Designing a minibinder against a Spirosoma response regulatory domain-containing protein

Our target was a response regulatory domain-containing protein from Spirosoma.

The target sequence: MNEASNNSSGLPPTPPANRKPLLGMSFLVVEDYPLNVLFAKRLLEGWCGQIDVAKNGQEALELLNPARHTMVLMDLQMPVMDGYESARRMRERGETLPIIALTADTTVDIETQVQANGLNGILTKPLQSDRLLKLILDYQSPETR

The 88-residue starting binder: DLDDEEIYRRIRRLEEKYGDEPFARFMREVLELALRARRRGDADKIREFIDFLDDNRDELLEEMRGTRERRRRYLRDFRDLLEMILRR

Backbone model:
């Protein structure tokens, strides 16, 4: 209930925002704990993103499709092959898409290890919707590293 | 505040029932985020957690230990605590 419509400043009204912010994006979620997978899936699909799930780093290497996937969400601590090793092997194959670390751990050395292994960012678990969405949208910008 | 102290007491009671099980750890982290969201006035975030529990009840029950009746009761108690955080 705001009577202050766009004021008589002379600027045109802003068009309505897109309510499907991840439409056309596909995510590879690499996570072995089912509740974390379920929560990530509900958030990403709620924004109209598509999801594939890998249960460990080796399965992630097998499922990754750079023609379809726009971002990898990668748990760092997994059996079989951890997320650092998986990310490094993705980079060795020439993959350039964003890889975002998921961690429950807030130790000081995480950022150094993330960068050293070719990951691009960090989110804590359980995922927070506003932080996850902001991070994803920031990576759609051409100036994002 | 006194409401926060009551909520933390109830969180501790839930933890005593489940200990260090992965479900209990996940739910404690959700409750702590809900309390921070309440302090910011972000009721939608708390509702998001409640909706997650309601929409995924069977999957959540599969991740818990104990008889099915005890698991249902614990999940209900956890959900009720989120509702209390939302209202207060």

Every structure and outcome here was predicted by computation, and nothing was measured in an assay.

We began with E59L, in the binder's third helix, where Glu59 rested against the target's Leu38. With this edit, the predicted hold on the target loosened sharply. The variant had no reliable placement, and the contacts don't explain why a leucine should fare so badly beside another leucine.

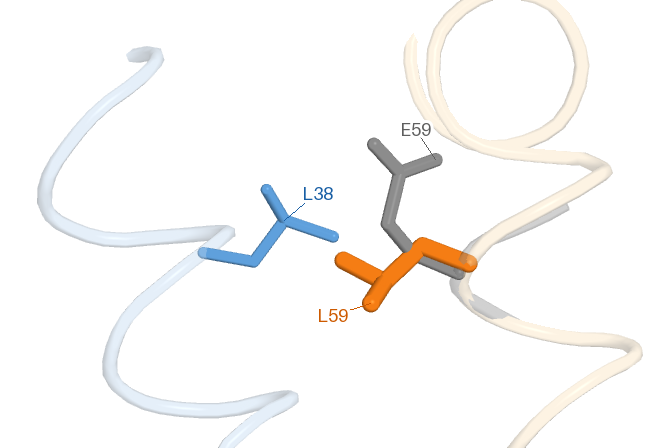
E59L overlaid on the earlier pose near Leu38, with the old side chain gray, the new one orange and target residues blue. Here and below, any dashes link polar atoms that lie close in one sampled model; the text counts only contacts that most of the models share.

One turn away came N56H, where Asn56 also touched the target's Leu38. Against the reference, still our starting design, this was predicted to make a better binder. His56 kept that contact and added a hydrogen bond to the target's Arg42, probably because its ring offers both a packing surface and an accepting nitrogen. This became the reference.

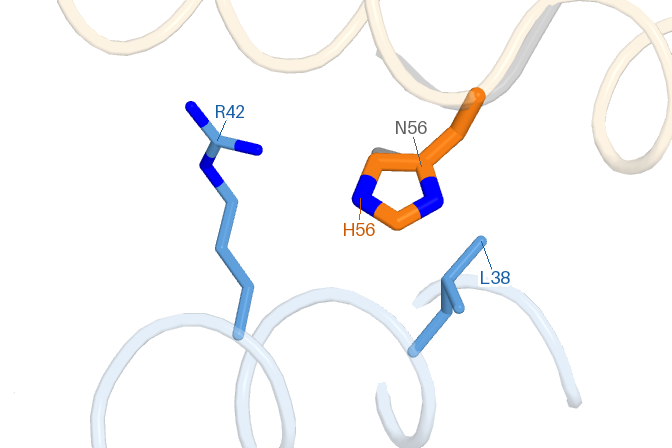
N56H beside the target's Leu38 and Arg42, with the old binder overlaid on the new pose.

Next was F52M+E63D. Phe52 lay against the target's Leu38, Phe39 and Arg42, and Glu63 against its Pro34 and Leu35. Carrying both edits, the binder was expected to attach far less firmly. No trustworthy pose emerged, and we couldn't apportion blame between the lost ring and the shortened acid.

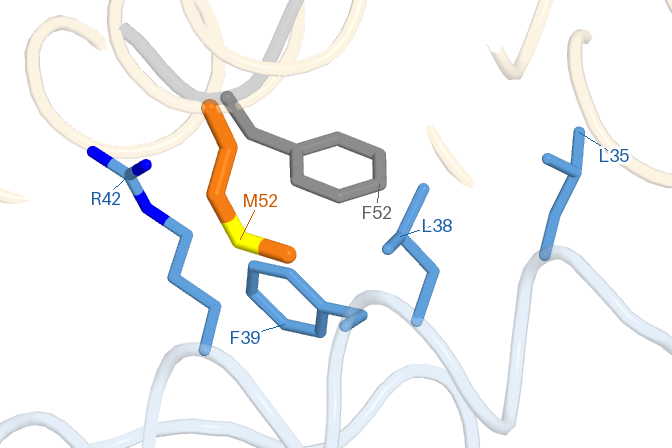
F52M overlaid on the earlier pose, among the target's Leu35, Leu38, Phe39 and Arg42.

E63A cut back only the glutamate lying on the target's Pro34 and Leu35. Predicted affinity turned out much lower, with no dependable docking. Glutamate's carbon stem may cover nonpolar surface that alanine cannot reach.

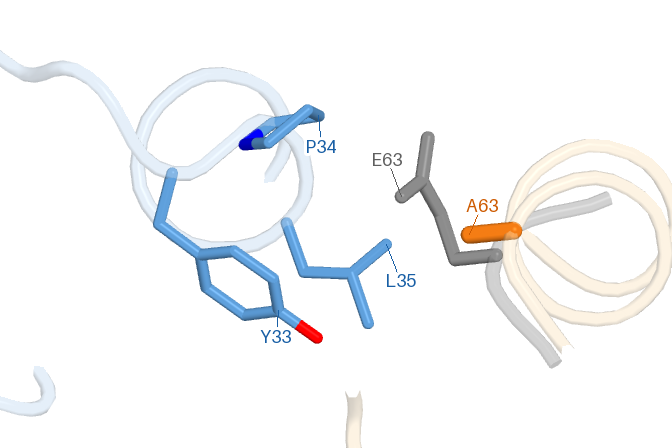
E63A overlaid on the earlier pose, near the target's Tyr33, Pro34 and Leu35.

F52L replaced the ring that met the target's Leu38, Phe39 and Arg42. The edit was predicted to be very detrimental to binding. The complex became uncertain, suggesting that a smaller hydrophobic group could not stand in for a broad, flat ring.

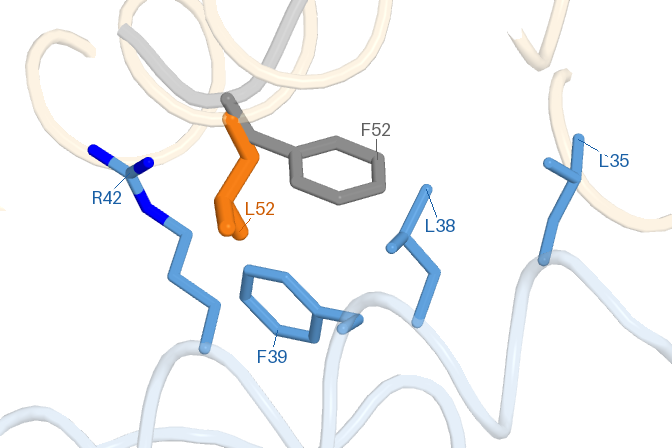
F52L overlaid on the earlier pose, facing the target's Leu35, Leu38, Phe39 and Arg42.

K45Q+D55N neutralized the binder's Lys45 and Asp55, which formed salt bridges with the target's Asp130 and Arg42, respectively. In the model, this variant engaged the target far less strongly than the reference did. It found no convincing position. Lost charge pairing was a plausible cause, though neither edit was tested alone.

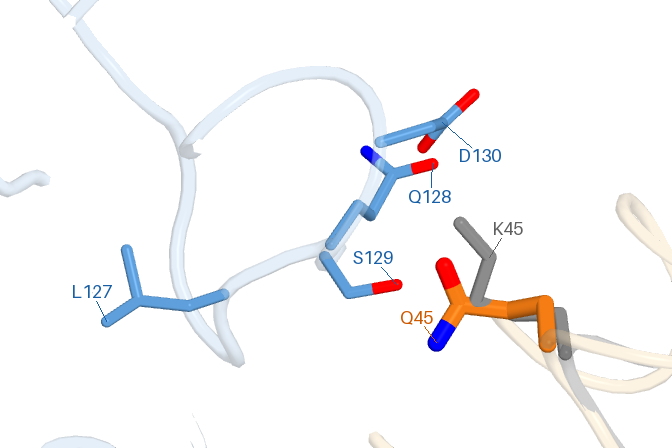
K45Q near the target's Leu127, Gln128, Ser129 and Asp130.

Then came P22E+H56N. Pro22, in the binder's second helix, touched the target's Tyr33 and made a backbone hydrogen bond to it, while His56 met Leu38 and Arg42. With both edits, the predicted hold loosened. Glu22 preserved proline's contacts, but Asn56 lost the bond to Arg42, which may account for the decline.

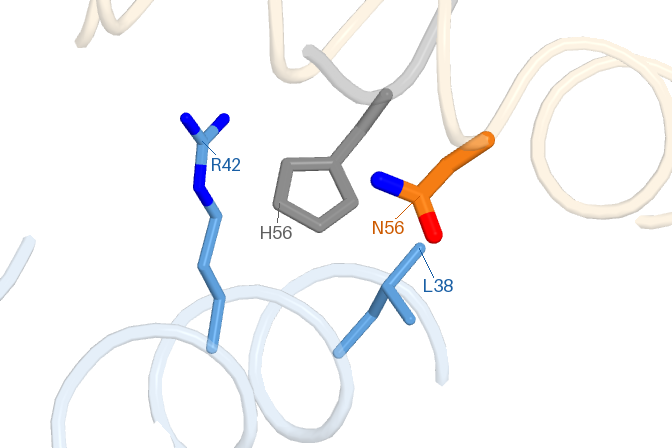
H56N beside the target's Leu38 and Arg42.

F52Y added a hydroxyl to the ring nestled against the target's Leu38, Phe39 and Arg42. This was predicted to leave a much poorer binder than the reference. Its placement was unresolved; perhaps the site had neither room nor a partner for the hydroxyl.

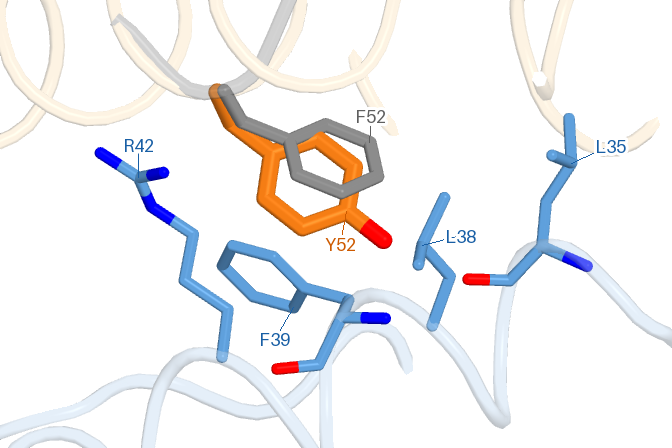
F52Y overlaid on the earlier pose, among the target's Leu35, Leu38, Phe39 and Arg42.

D51R+D55E changed two binder aspartates around the target's Arg42, which Asp51 grazed and Asp55 held in a salt bridge. The variant was expected to attach far less firmly. No reliable pose remained to inspect, but Arg51 might have repelled the target's arginine, or the longer Glu55 might have spoiled the pairing.

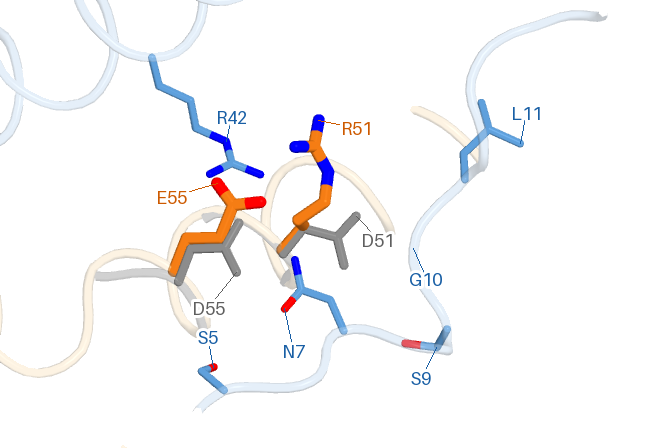
D51R+D55E overlaid on the earlier pose, with the target's Arg42 and N-terminal residues including Ser9 and Leu11.

In R40K+E48P, the binder's Arg40 had been near the target's similarly charged Arg131, and Glu48 had hydrogen-bonded to its Ser129. Computed affinity came out lower. Neither new residue kept a lasting contact, although the binder's Arg25 and Glu29 picked up the target's Tyr33 and Lys125. Proline may have distorted the third helix.

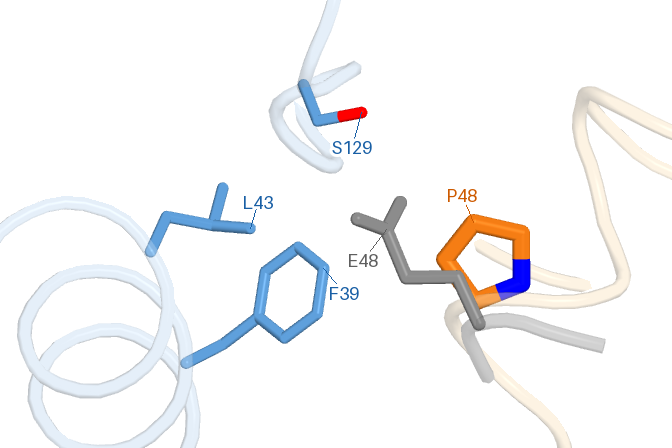
E48P near the target's Phe39, Leu43 and Ser129.

K45I+F52L altered the lysine paired with the target's Asp130 and the ring on its Leu38, Phe39 and Arg42. The combination was predicted to be detrimental to binding. The binder docked differently, with Ile45 against the target's Arg42 and Leu52 against Pro34, Leu35 and Leu38, as though it had slid once its anchors were gone.

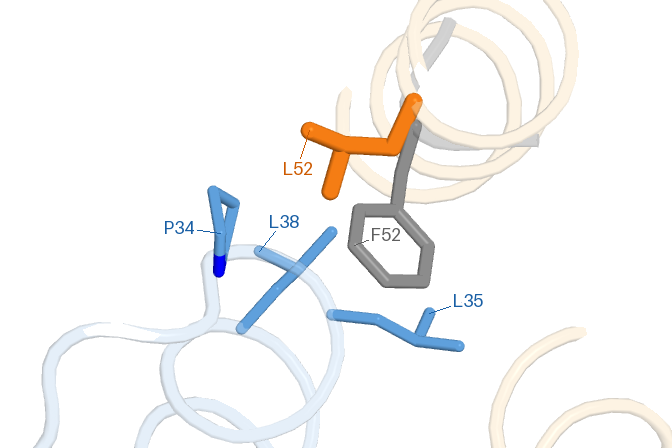
F52L by the target's Pro34, Leu35 and Leu38, with the old binder overlaid on the new pose.

L33S+A37N lay in the second helix, where Leu33 touched the target's Gln128 and Ala37 had no persistent partner. This variant was modelled as engaging the target far more strongly than the reference did. Ser33 and Asn37 both hydrogen-bonded to Gln128, and Ser33 also touched the target's Pro126. Elsewhere, the binder's Lys45 settled against Asp130, while Glu29 left Pro126. Glutamine's amide probably preferred polar neighbors, though the credit belonged to the pair. We carried both edits forward with His56 as the new reference.

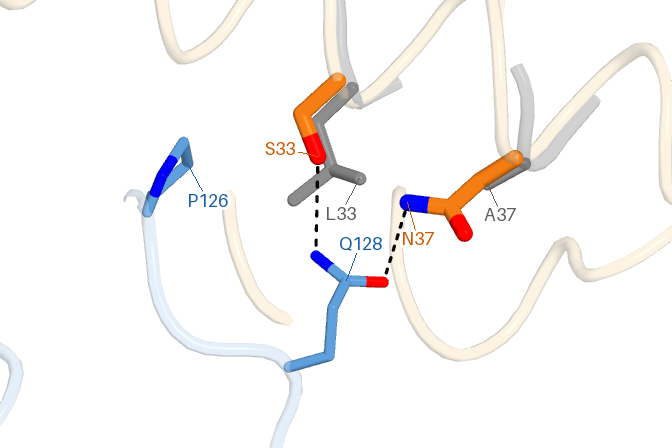
L33S+A37N beside the target's Pro126 and Gln128.

H56F replaced the histidine that touched the target's Leu38 and bonded to its Arg42. The predicted hold loosened greatly. Phe56 touched both residues but could not make that hydrogen bond, and the binder's Pro22 and Asn37 lost their contacts with Tyr33 and Gln128. A ring alone was apparently insufficient.

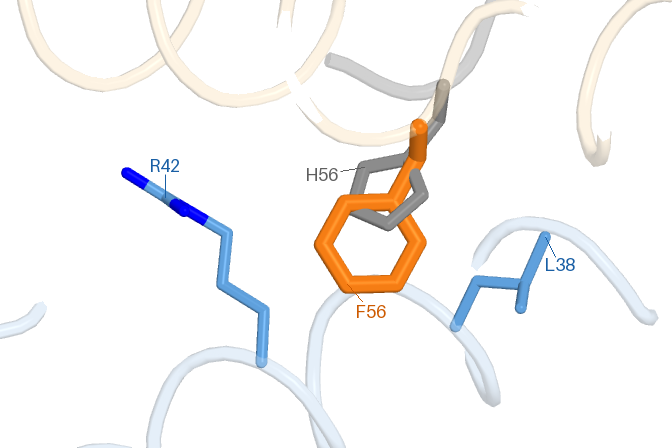
H56F against the target's Leu38 and Arg42.

S33A+H56N changed the serine bonded to the target's Gln128 and the histidine bonded to its Arg42. The prediction was a much poorer binder than the reference. Ala33 still touched Pro126 but lost the hydrogen bond. Asn56 did bond to Arg42 this time, although the binder's Asp55 no longer lay against that arginine. Either edit could have contributed, and histidine's advantage probably involved shape as well as bonding.

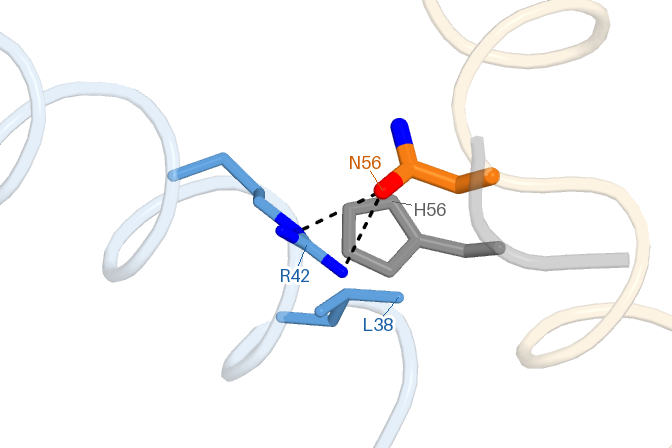
H56N next to the target's Leu38 and Arg42.

E63A was then applied to the current reference, where Glu63 still covered the target's Pro34 and Leu35. The binder was expected to attach much less firmly. Ala63 made no sustained contact, supporting the idea that this position needed reach.

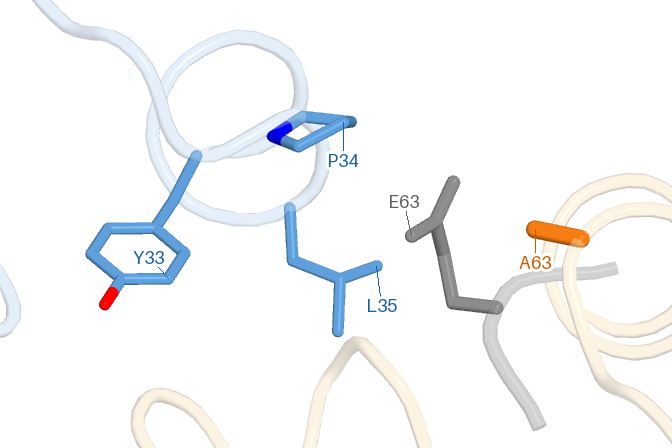
E63A near the target's Tyr33, Pro34 and Leu35.

F52Y also returned, with Phe52 still against the target's Leu38, Phe39 and Arg42. Predicted affinity was far lower. Again there was no credible pose, so the added bonds to Gln128 seemingly could not compensate for the hydroxyl.

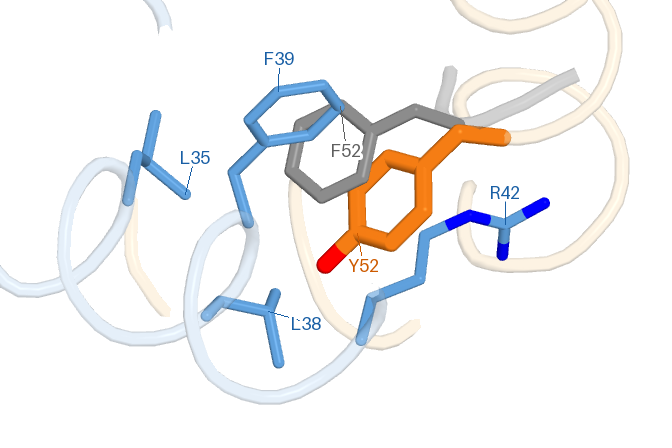
F52Y overlaid on the earlier pose, beside the target's Leu35, Leu38, Phe39 and Arg42.

D42E+E48L changed the binder's loop residue Asp42, near the target's likewise negative Asp130, and Glu48, bonded to its Ser129. The pair was predicted to be roughly neutral for binding, and the reference stayed. Glu42 remained near Asp130, while Leu48 only brushed Ser129, suggesting that the hydrogen bond was dispensable.

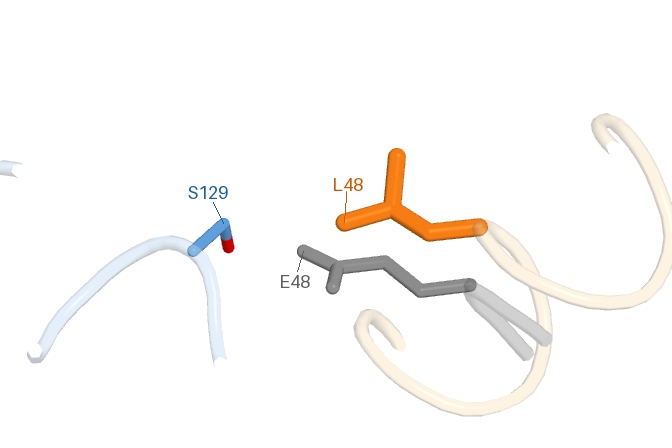
E48L beside the target's Ser129.

D42S+E48D altered those same neighbors of the target's Asp130 and Ser129. In the model, the variant engaged the target far less strongly than the reference did. Ser42 moved out of contact and Asp48 bonded to Ser129, but the binder's Asn37 lost its bond to Gln128. Removing a like charge brought no evident reward, perhaps because the loop helped position the helices.

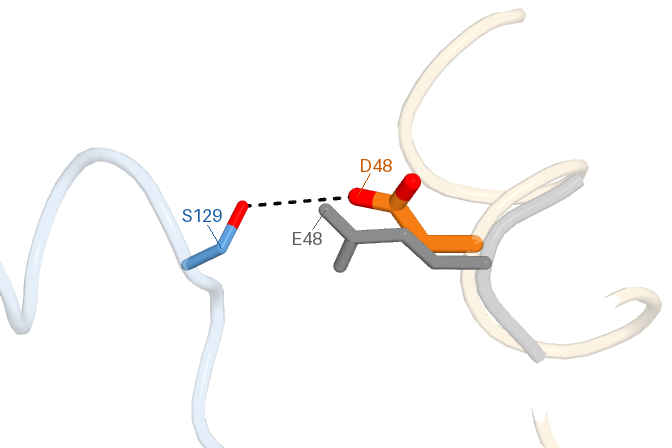
E48D with the target's Ser129.

E48D on its own shortened the glutamate bonded to the target's Ser129. The predicted hold loosened, though less than when D42S accompanied it. Asp48 only skimmed Ser129. Since leucine had been tolerated with little contact, a likelier explanation than the lost bond was that aspartate, like proline, suits a helix poorly.

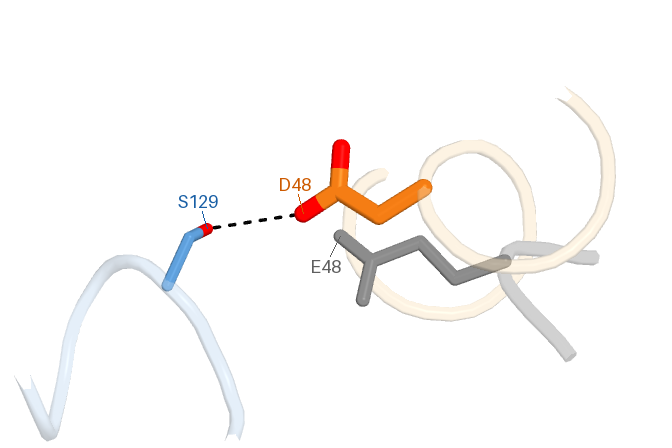
E48D alone, near the target's Ser129.

The best design overall was therefore N56H+L33S+A37N, with a confidently modelled interface and predicted binding far better than at the start.

Its sequence: DLDDEEIYRRIRRLEEKYGDEPFARFMREVLESALRNRRRGDADKIREFIDFLDDHRDELLEEMRGTRERRRRYLRDFRDLLEMILRR

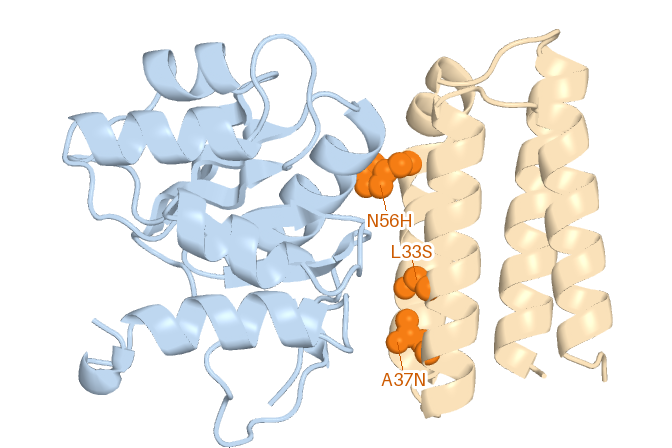
The final complex, with the target pale blue, the binder pale orange and the side chains changed from the start as orange spheres.

So what did this target want? The predictions favored nonpolar cover for its helix bearing Leu35, Leu38 and Phe39. The binder's Phe52 was central, and every variant replacing it fared worse. Phe23, Phe26, Phe49 and Leu60 supplied further cover, with Pro22 on the target's Tyr33 and Val30 on its Pro126, though most of these were never varied. Alongside them, the long, charged Glu59 and Glu63 were preferred to leucine and alanine, respectively.

Around that patch, the predictions favored matched polar partners: the binder's Asp55 and His56 for the target's Arg42, Lys45 for its Asp130, and Ser33 with Asn37 for its Gln128. Apart from His56, those preferences rested on combined edits. Binder position 48 seemed chiefly to need a helix-friendly residue. The computed results argued against shrinking or hydroxylating Phe52, putting phenylalanine at 56, placing proline or aspartate at 48, and assuming that a hydrophobic neighbor always calls for a more hydrophobic side chain.